The target, a DUF3572 domain-containing protein from Hyphomicrobiaceae: MSRLKPERITSDNAEAIALEALGFLADDPQRLSRFLSLTGMEPVHLRATAKTREFQDAVLEYMLGDESLLLMFCQDAGIDPMAIASAHALLNGNR

The starting binder, a nanobody (VHH): QVQLQESGGGLVQAGGSLRLSCAASGNSSSLNFMGWYRQAPGKEREFVAAISSEETTVYADSVKGRFTISRDNAKNTVYLQMNSLKPEDTAVYYCASILTHYWGQGTQVTVSS

The site comprised a helical surface of the target, including L64, E67, S68, L70, L71 and Q75, and an adjoining patch around D80, P81 and M82, with the N-terminal stretch nearby. The binder's CDR1 and CDR2 loops faced the helical surface. Its framework residues Y37, F47 and W103 covered the patch together with I98 and H101 of CDR3. Residues were numbered sequentially along each chain, not by an antibody scheme. All structures and outcomes here were computed, and none was measured experimentally.

The first step made the substitution S52→V in CDR2, where the serine lay against target E67. The variant scored below the starting design and could not be placed reliably on the target. A branched side chain may have been too bulky beside the helix.

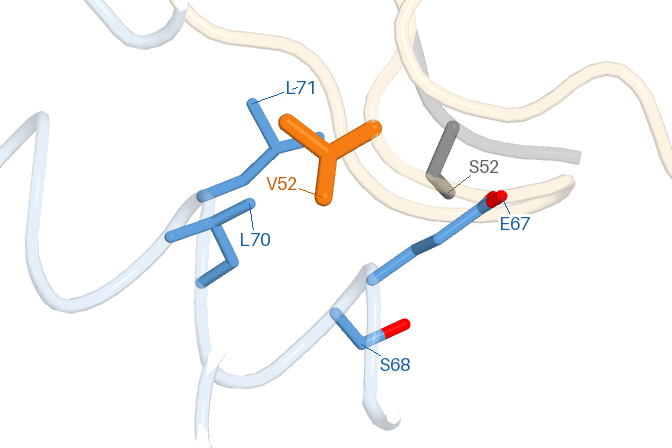
S52→V overlaid on the earlier pose, with the old side chain in gray, the new one in orange, and target E67, S68, L70 and L71 in blue. Only one of the repeated predictions is pictured each time, with dashes for its possible hydrogen bonds; only those that persist from model to model count as bonds in the text.

The next step combined A50→Y and S53→N in CDR2 with L99→V in CDR3. Binder S53 had hydrogen-bonded to target E67 through both backbone and side chain, whereas A50 only grazed target L71 and P81, and L99 grazed target L64, E67 and A85. The combination scored below the start. Its binding mode was uncertain, and no single substitution could be blamed.

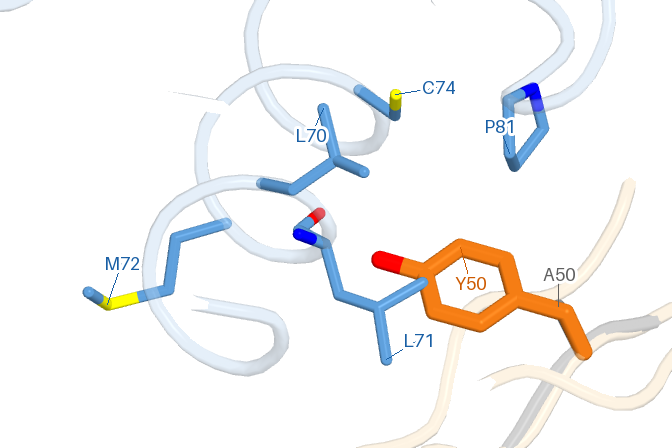
A50→Y overlaid on the earlier pose, near target L70, L71, M72, C74 and P81.

S52→P again replaced the serine that rested on target E67. This design scored below the start, with no dependable model of the complex. Proline, like valine, lacks a hydroxyl and restricts the backbone, which suggested that a small polar residue suited this position.

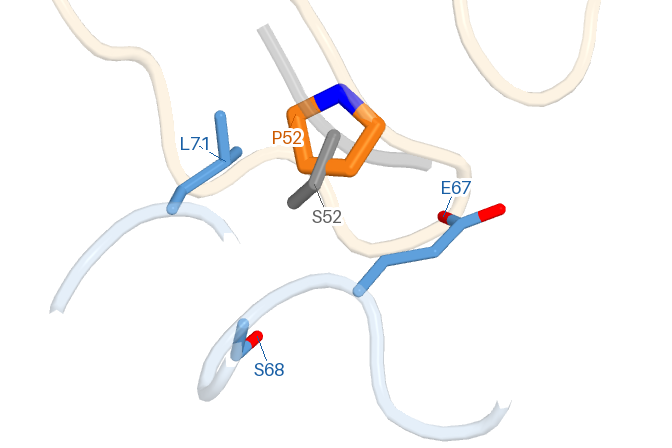
S52→P beside target E67, S68 and L71.

At the base of CDR3, A96→L enlarged a residue that had only marginal contact with target M82. It scored below the start and left the binder's placement unresolved. Several binder side chains already surrounded that methionine, so there may have been little room for another.

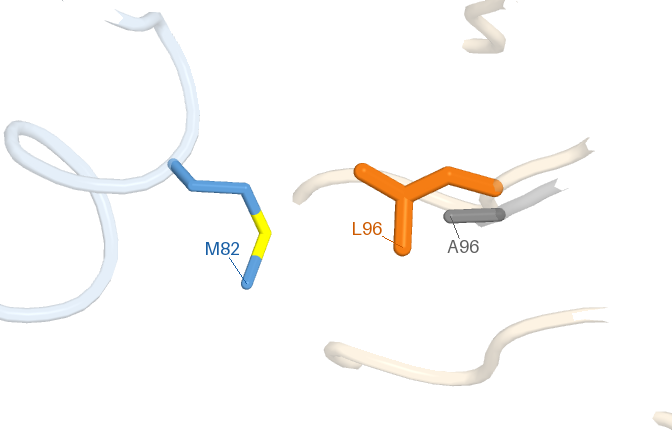
A96→L beside target M82.

H101→G removed a CDR3 side chain that lay against target M82. The result scored below the start. No reliable contacts could be assigned, but glycine would be expected to leave the methionine less covered and the loop more flexible.

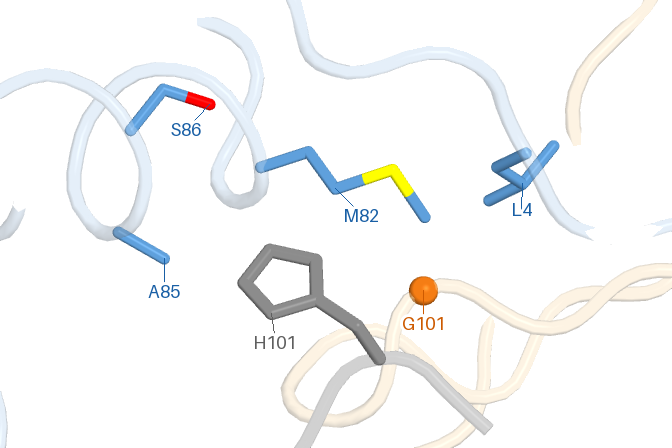
H101→G with target L4, M82, A85 and S86.

Y59→R changed a CDR2 residue that made no consistent contact with the target. The variant scored about level with the start and was not retained. Arginine found no steady partner either, consistent with a side chain outside the interface, although binder T56 lost its packing against target S68.

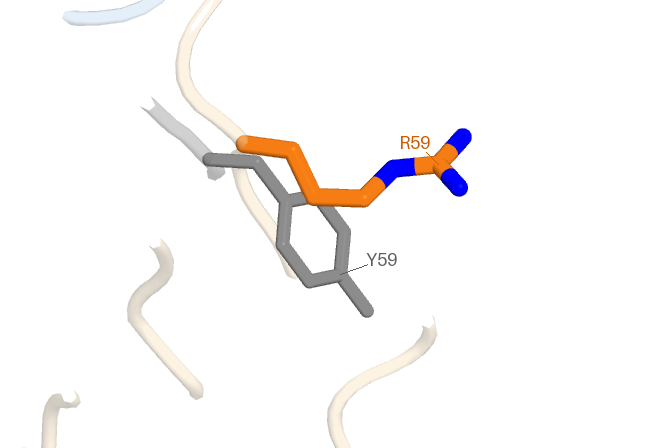
Y59→R, with no target residue close enough to be drawn.

A50→W placed a large aromatic group where the CDR2 alanine had just reached target L71 and P81. It scored below the start, and the complex could not be modelled with confidence. Together with the earlier tyrosine variant, this pointed to limited space at binder position 50.

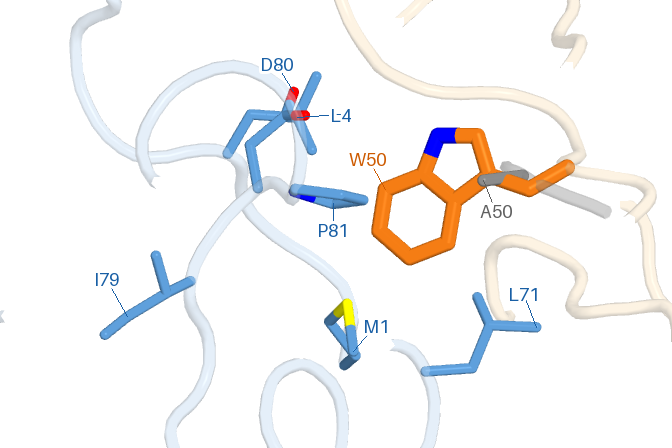
A50→W with target M1, L4, L71, I79, D80 and P81.

S52→T, S53→G and I98→L were then made together. Both serines had contacted target E67, and the isoleucine had rested on target P81 and M82. This design scored below the start and had no well-defined placement. Glycine could not supply the side-chain hydrogen bond of binder S53, although that loss was not tested separately.

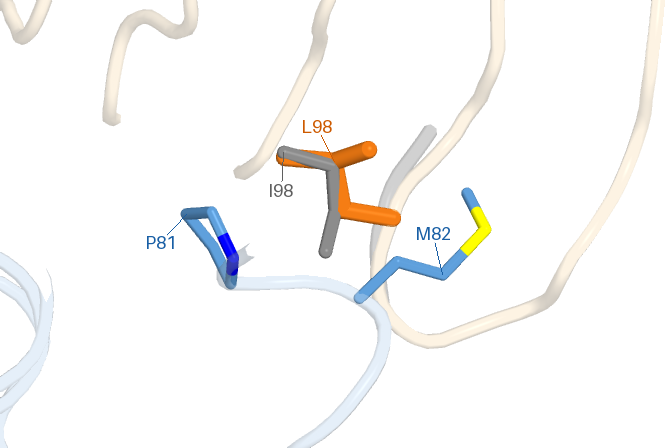
I98→L beside target P81 and M82.

A related step combined S52→T, S53→N and L99→S, changing the same two partners of target E67 and the leucine that brushed target L64, E67 and A85. It too scored below the start, without a trustworthy complex. Disturbance of the serine pair was a plausible cause shared with the preceding step.

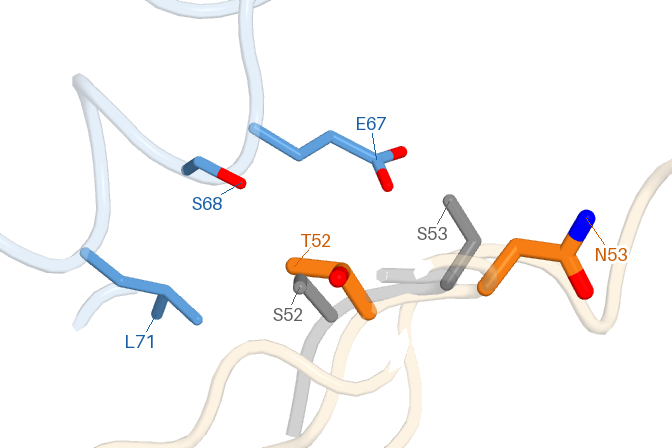
S52→T and S53→N beside target E67, S68 and L71.

In CDR1, F33→H replaced a phenylalanine that contacted target E67, L70, L71 and P81. The variant scored far above the start and became the best design so far. Histidine gave up P81, kept the other partners and hydrogen-bonded to the backbone of target E67. Elsewhere, binder R45 gained a backbone hydrogen bond to target K5, binder A50 and E54 settled against target L71 and E67 respectively, and binder T56 lost contact with L71. The smaller ring may have let the binder seat more closely, with the new hydrogen bond a possible further benefit.

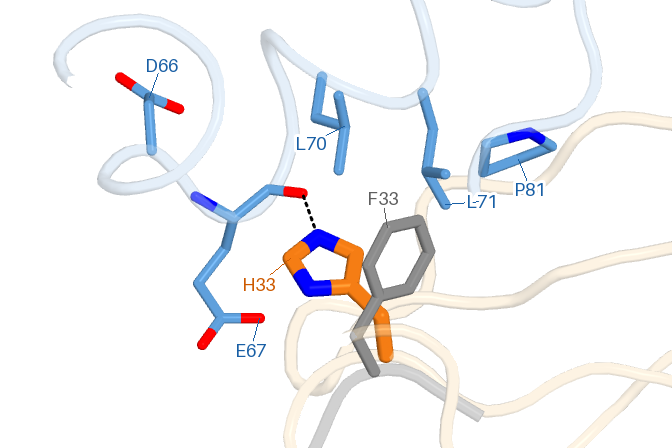
F33→H with target D66, E67, L70, L71 and P81.

With H33 carried forward, A96→R replaced the alanine at the edge of target M82. It scored far below the best design so far. Arginine reached M82, but binder H101 lost its contact there, and binder S53 lost its backbone hydrogen bond to target E67. As with leucine at this position, the larger side chain probably crowded its neighbors.

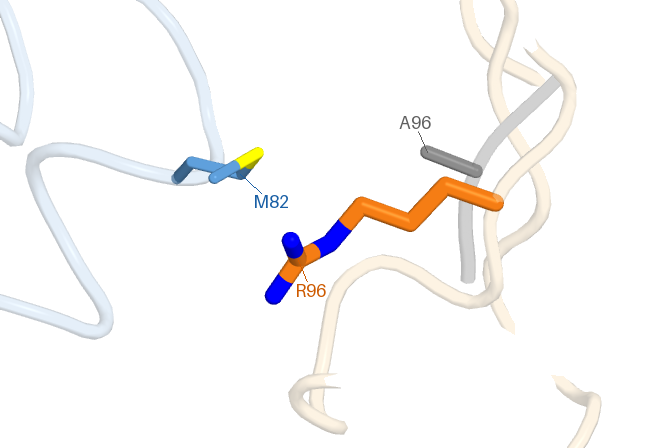
A96→R beside target M82.

The following step introduced T56→P, T57→S and I98→M. The original residues had, in that order, touched target S68, grazed target Q75 and covered target P81 and M82. The design scored far below the best design so far and yielded no reliable contacts. Proline may have distorted CDR2, or methionine may have fitted the hydrophobic patch less well.

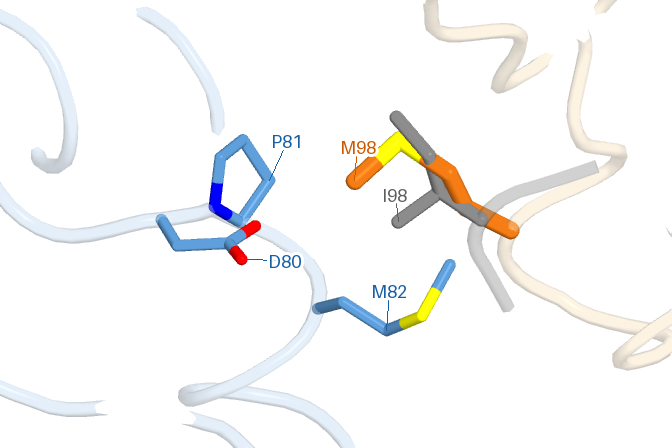
I98→M overlaid on the earlier pose, near target D80, P81 and M82.

V58→A shortened a CDR2 side chain that lay against target L71 and Q75. Scoring above the H33 design, this variant became the best design so far. Alanine retained only the Q75 contact. Binder S52 gained a hydrogen bond to the backbone of target E67, while binder S53 lost its backbone bond to that residue. Less bulk may have allowed CDR2 to settle differently along the helix.

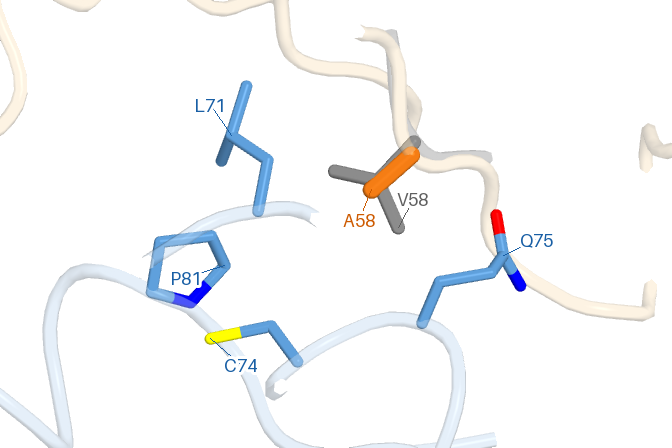
V58→A with target L71, C74, Q75 and P81.

On the design carrying H33 and A58, S52→T, E54→I and I98→T were combined. Binder S52 had bonded to the backbone of target E67, E54 had touched that residue and hydrogen-bonded to target S68, and I98 had covered target P81 and M82. The variant scored far below its parent, and its placement was uncertain. Lost polar contacts in CDR2 and reduced hydrophobic surface in CDR3 could both have contributed.

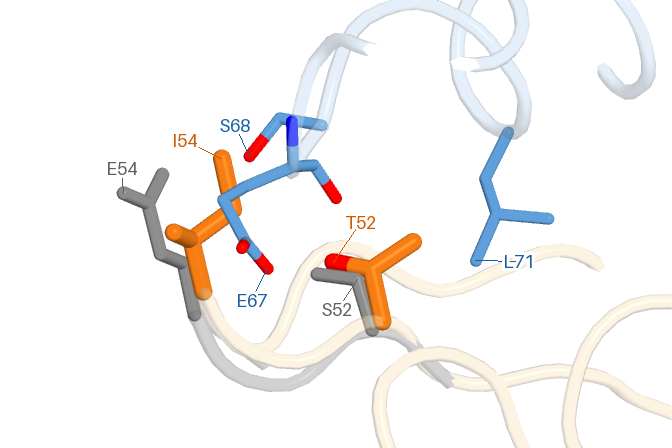
S52→T and E54→I overlaid on the earlier pose, near target E67, S68 and L71.

A58→R, A96→V and I98→T came next. The two alanines had respectively contacted target Q75 and skimmed target M82, while the isoleucine lay over target P81 and M82. This set scored far below the best design so far and gave no dependable complex. It shared I98→T with the preceding step, but added bulk at either alanine was also a plausible cause.

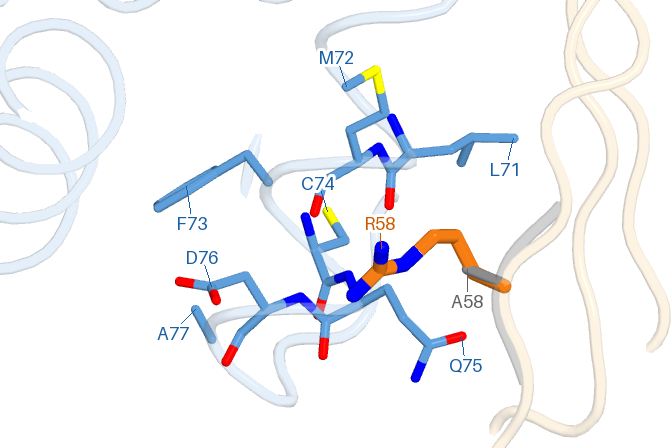
A58→R overlaid on the earlier pose, near target residues L71 through A77.

H33→M replaced the histidine that bonded to the backbone of target E67 and contacted target E67, L70 and L71. The variant scored on a par with the best design so far, and histidine was kept. Methionine preserved the packing without the hydrogen bond. Binder S52 moved its hydrogen bond to target S68 and now lay against E67, binder S53 regained its backbone bond to E67, and binder E54 lost its packing there. The earlier gain at position 33 therefore may have owed more to removing the bulky phenyl ring than to adding a polar group.

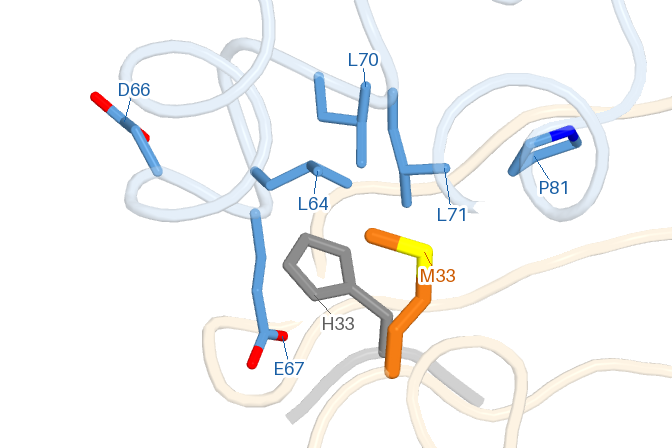
H33→M with target L64, D66, E67, L70, L71 and P81.

Another step combined H33→L, T56→S and L99→Y. Binder H33 had touched target E67, L70 and L71 and bonded to the E67 backbone, T56 had touched and hydrogen-bonded to target S68, and L99 had only skirted target L64, L70 and A85. The combination scored above its parent and became the best design so far.

Binder Y99 now lay against target L64, E67 and L70 and hydrogen-bonded to the L64 backbone. Binder L33 contacted only target L71, and S56 preserved the interactions with target S68. Binder H101 gained a hydrogen bond to target S86. At target E67, binder S53 recovered its backbone bond and S52 exchanged a hydrogen bond for packing, while binder E54 lost its packing there and its bond to target S68. Tyrosine appeared to take over surface vacated by histidine and extend the interface, but the individual contributions were not isolated.

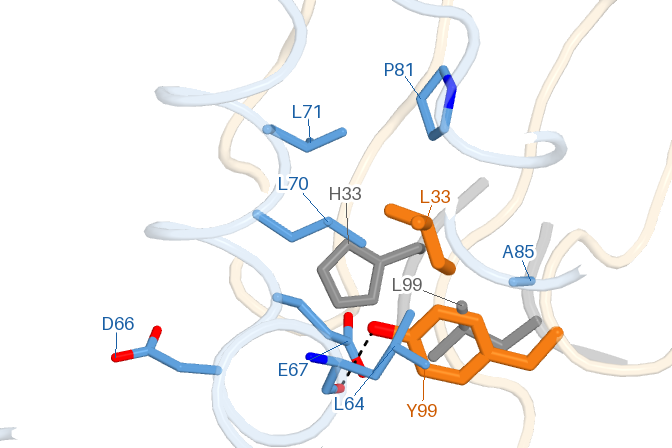
H33→L and L99→Y with target L64, D66, E67, L70, L71, P81 and A85.

With those three substitutions retained, I98→W enlarged the CDR3 residue resting on target P81 and M82. It scored far below the best design so far. Tryptophan additionally reached target L64, L70, I84 and A85, and binder L33 and E54 gained hydrogen bonds to target E67 and S68 respectively. However, binder Y99 lost contact with target L70, H101 with target M82, and F47 with target M1. The large ring probably made its contacts by displacing neighbors that had fitted better.

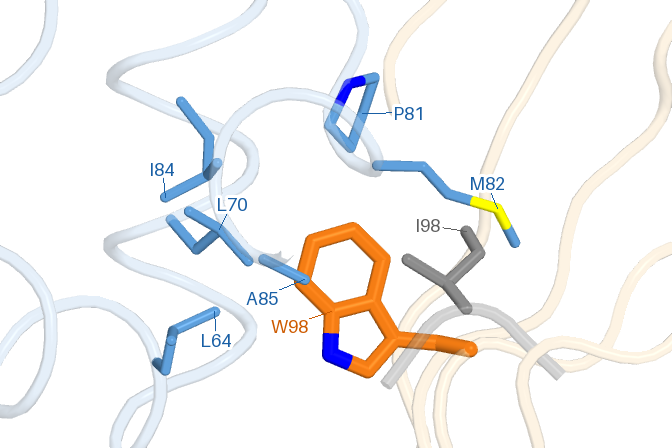
I98→W with target L64, L70, P81, M82, I84 and A85.

The best design overall carried F33→L, T56→S, V58→A and L99→Y. It scored far above the start, and its interface was predicted with confidence.

Its sequence: QVQLQESGGGLVQAGGSLRLSCAASGNSSSLNLMGWYRQAPGKEREFVAAISSEESTAYADSVKGRFTISRDNAKNTVYLQMNSLKPEDTAVYYCASIYTHYWGQGTQVTVSS

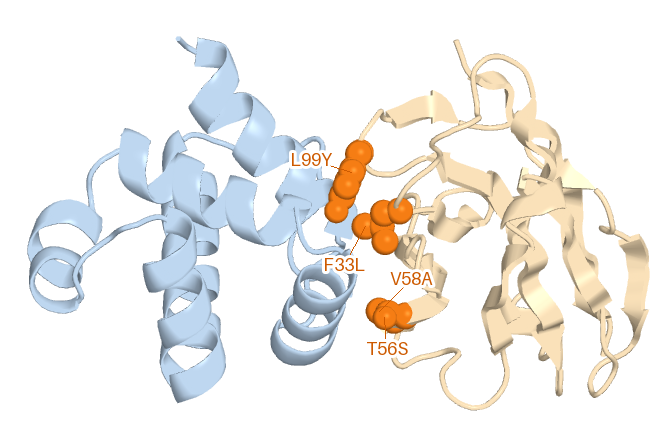
The whole final complex, with the target in pale blue, the binder in pale orange and the side chains that differ from the start as orange spheres.

Along the target's helical surface, the predictions favored small polar residues at binder positions 52, 53 and 56, where serines met target E67 and S68, and alanine at binder positions 50 and 58, near target L71 and Q75. Binder position 33 suited a side chain less bulky than phenylalanine against target L71: histidine, methionine or, in combination, leucine. In that combination, tyrosine at binder position 99 supplied a ring to cover target L64, E67 and L70, and a hydrogen bond to the target backbone.

Around target D80, P81 and M82, the favored design kept binder Y37, F47, H101 and W103, with isoleucine at position 98 and alanine at 96. The predictions disfavored large residues at binder positions 50, 96 and 98, removal of the H101 side chain, and every variant that replaced S52, S53 or I98, although many of those carried other substitutions. Overall, they favored side chains that fitted alongside their neighbors over those that simply reached more of the target.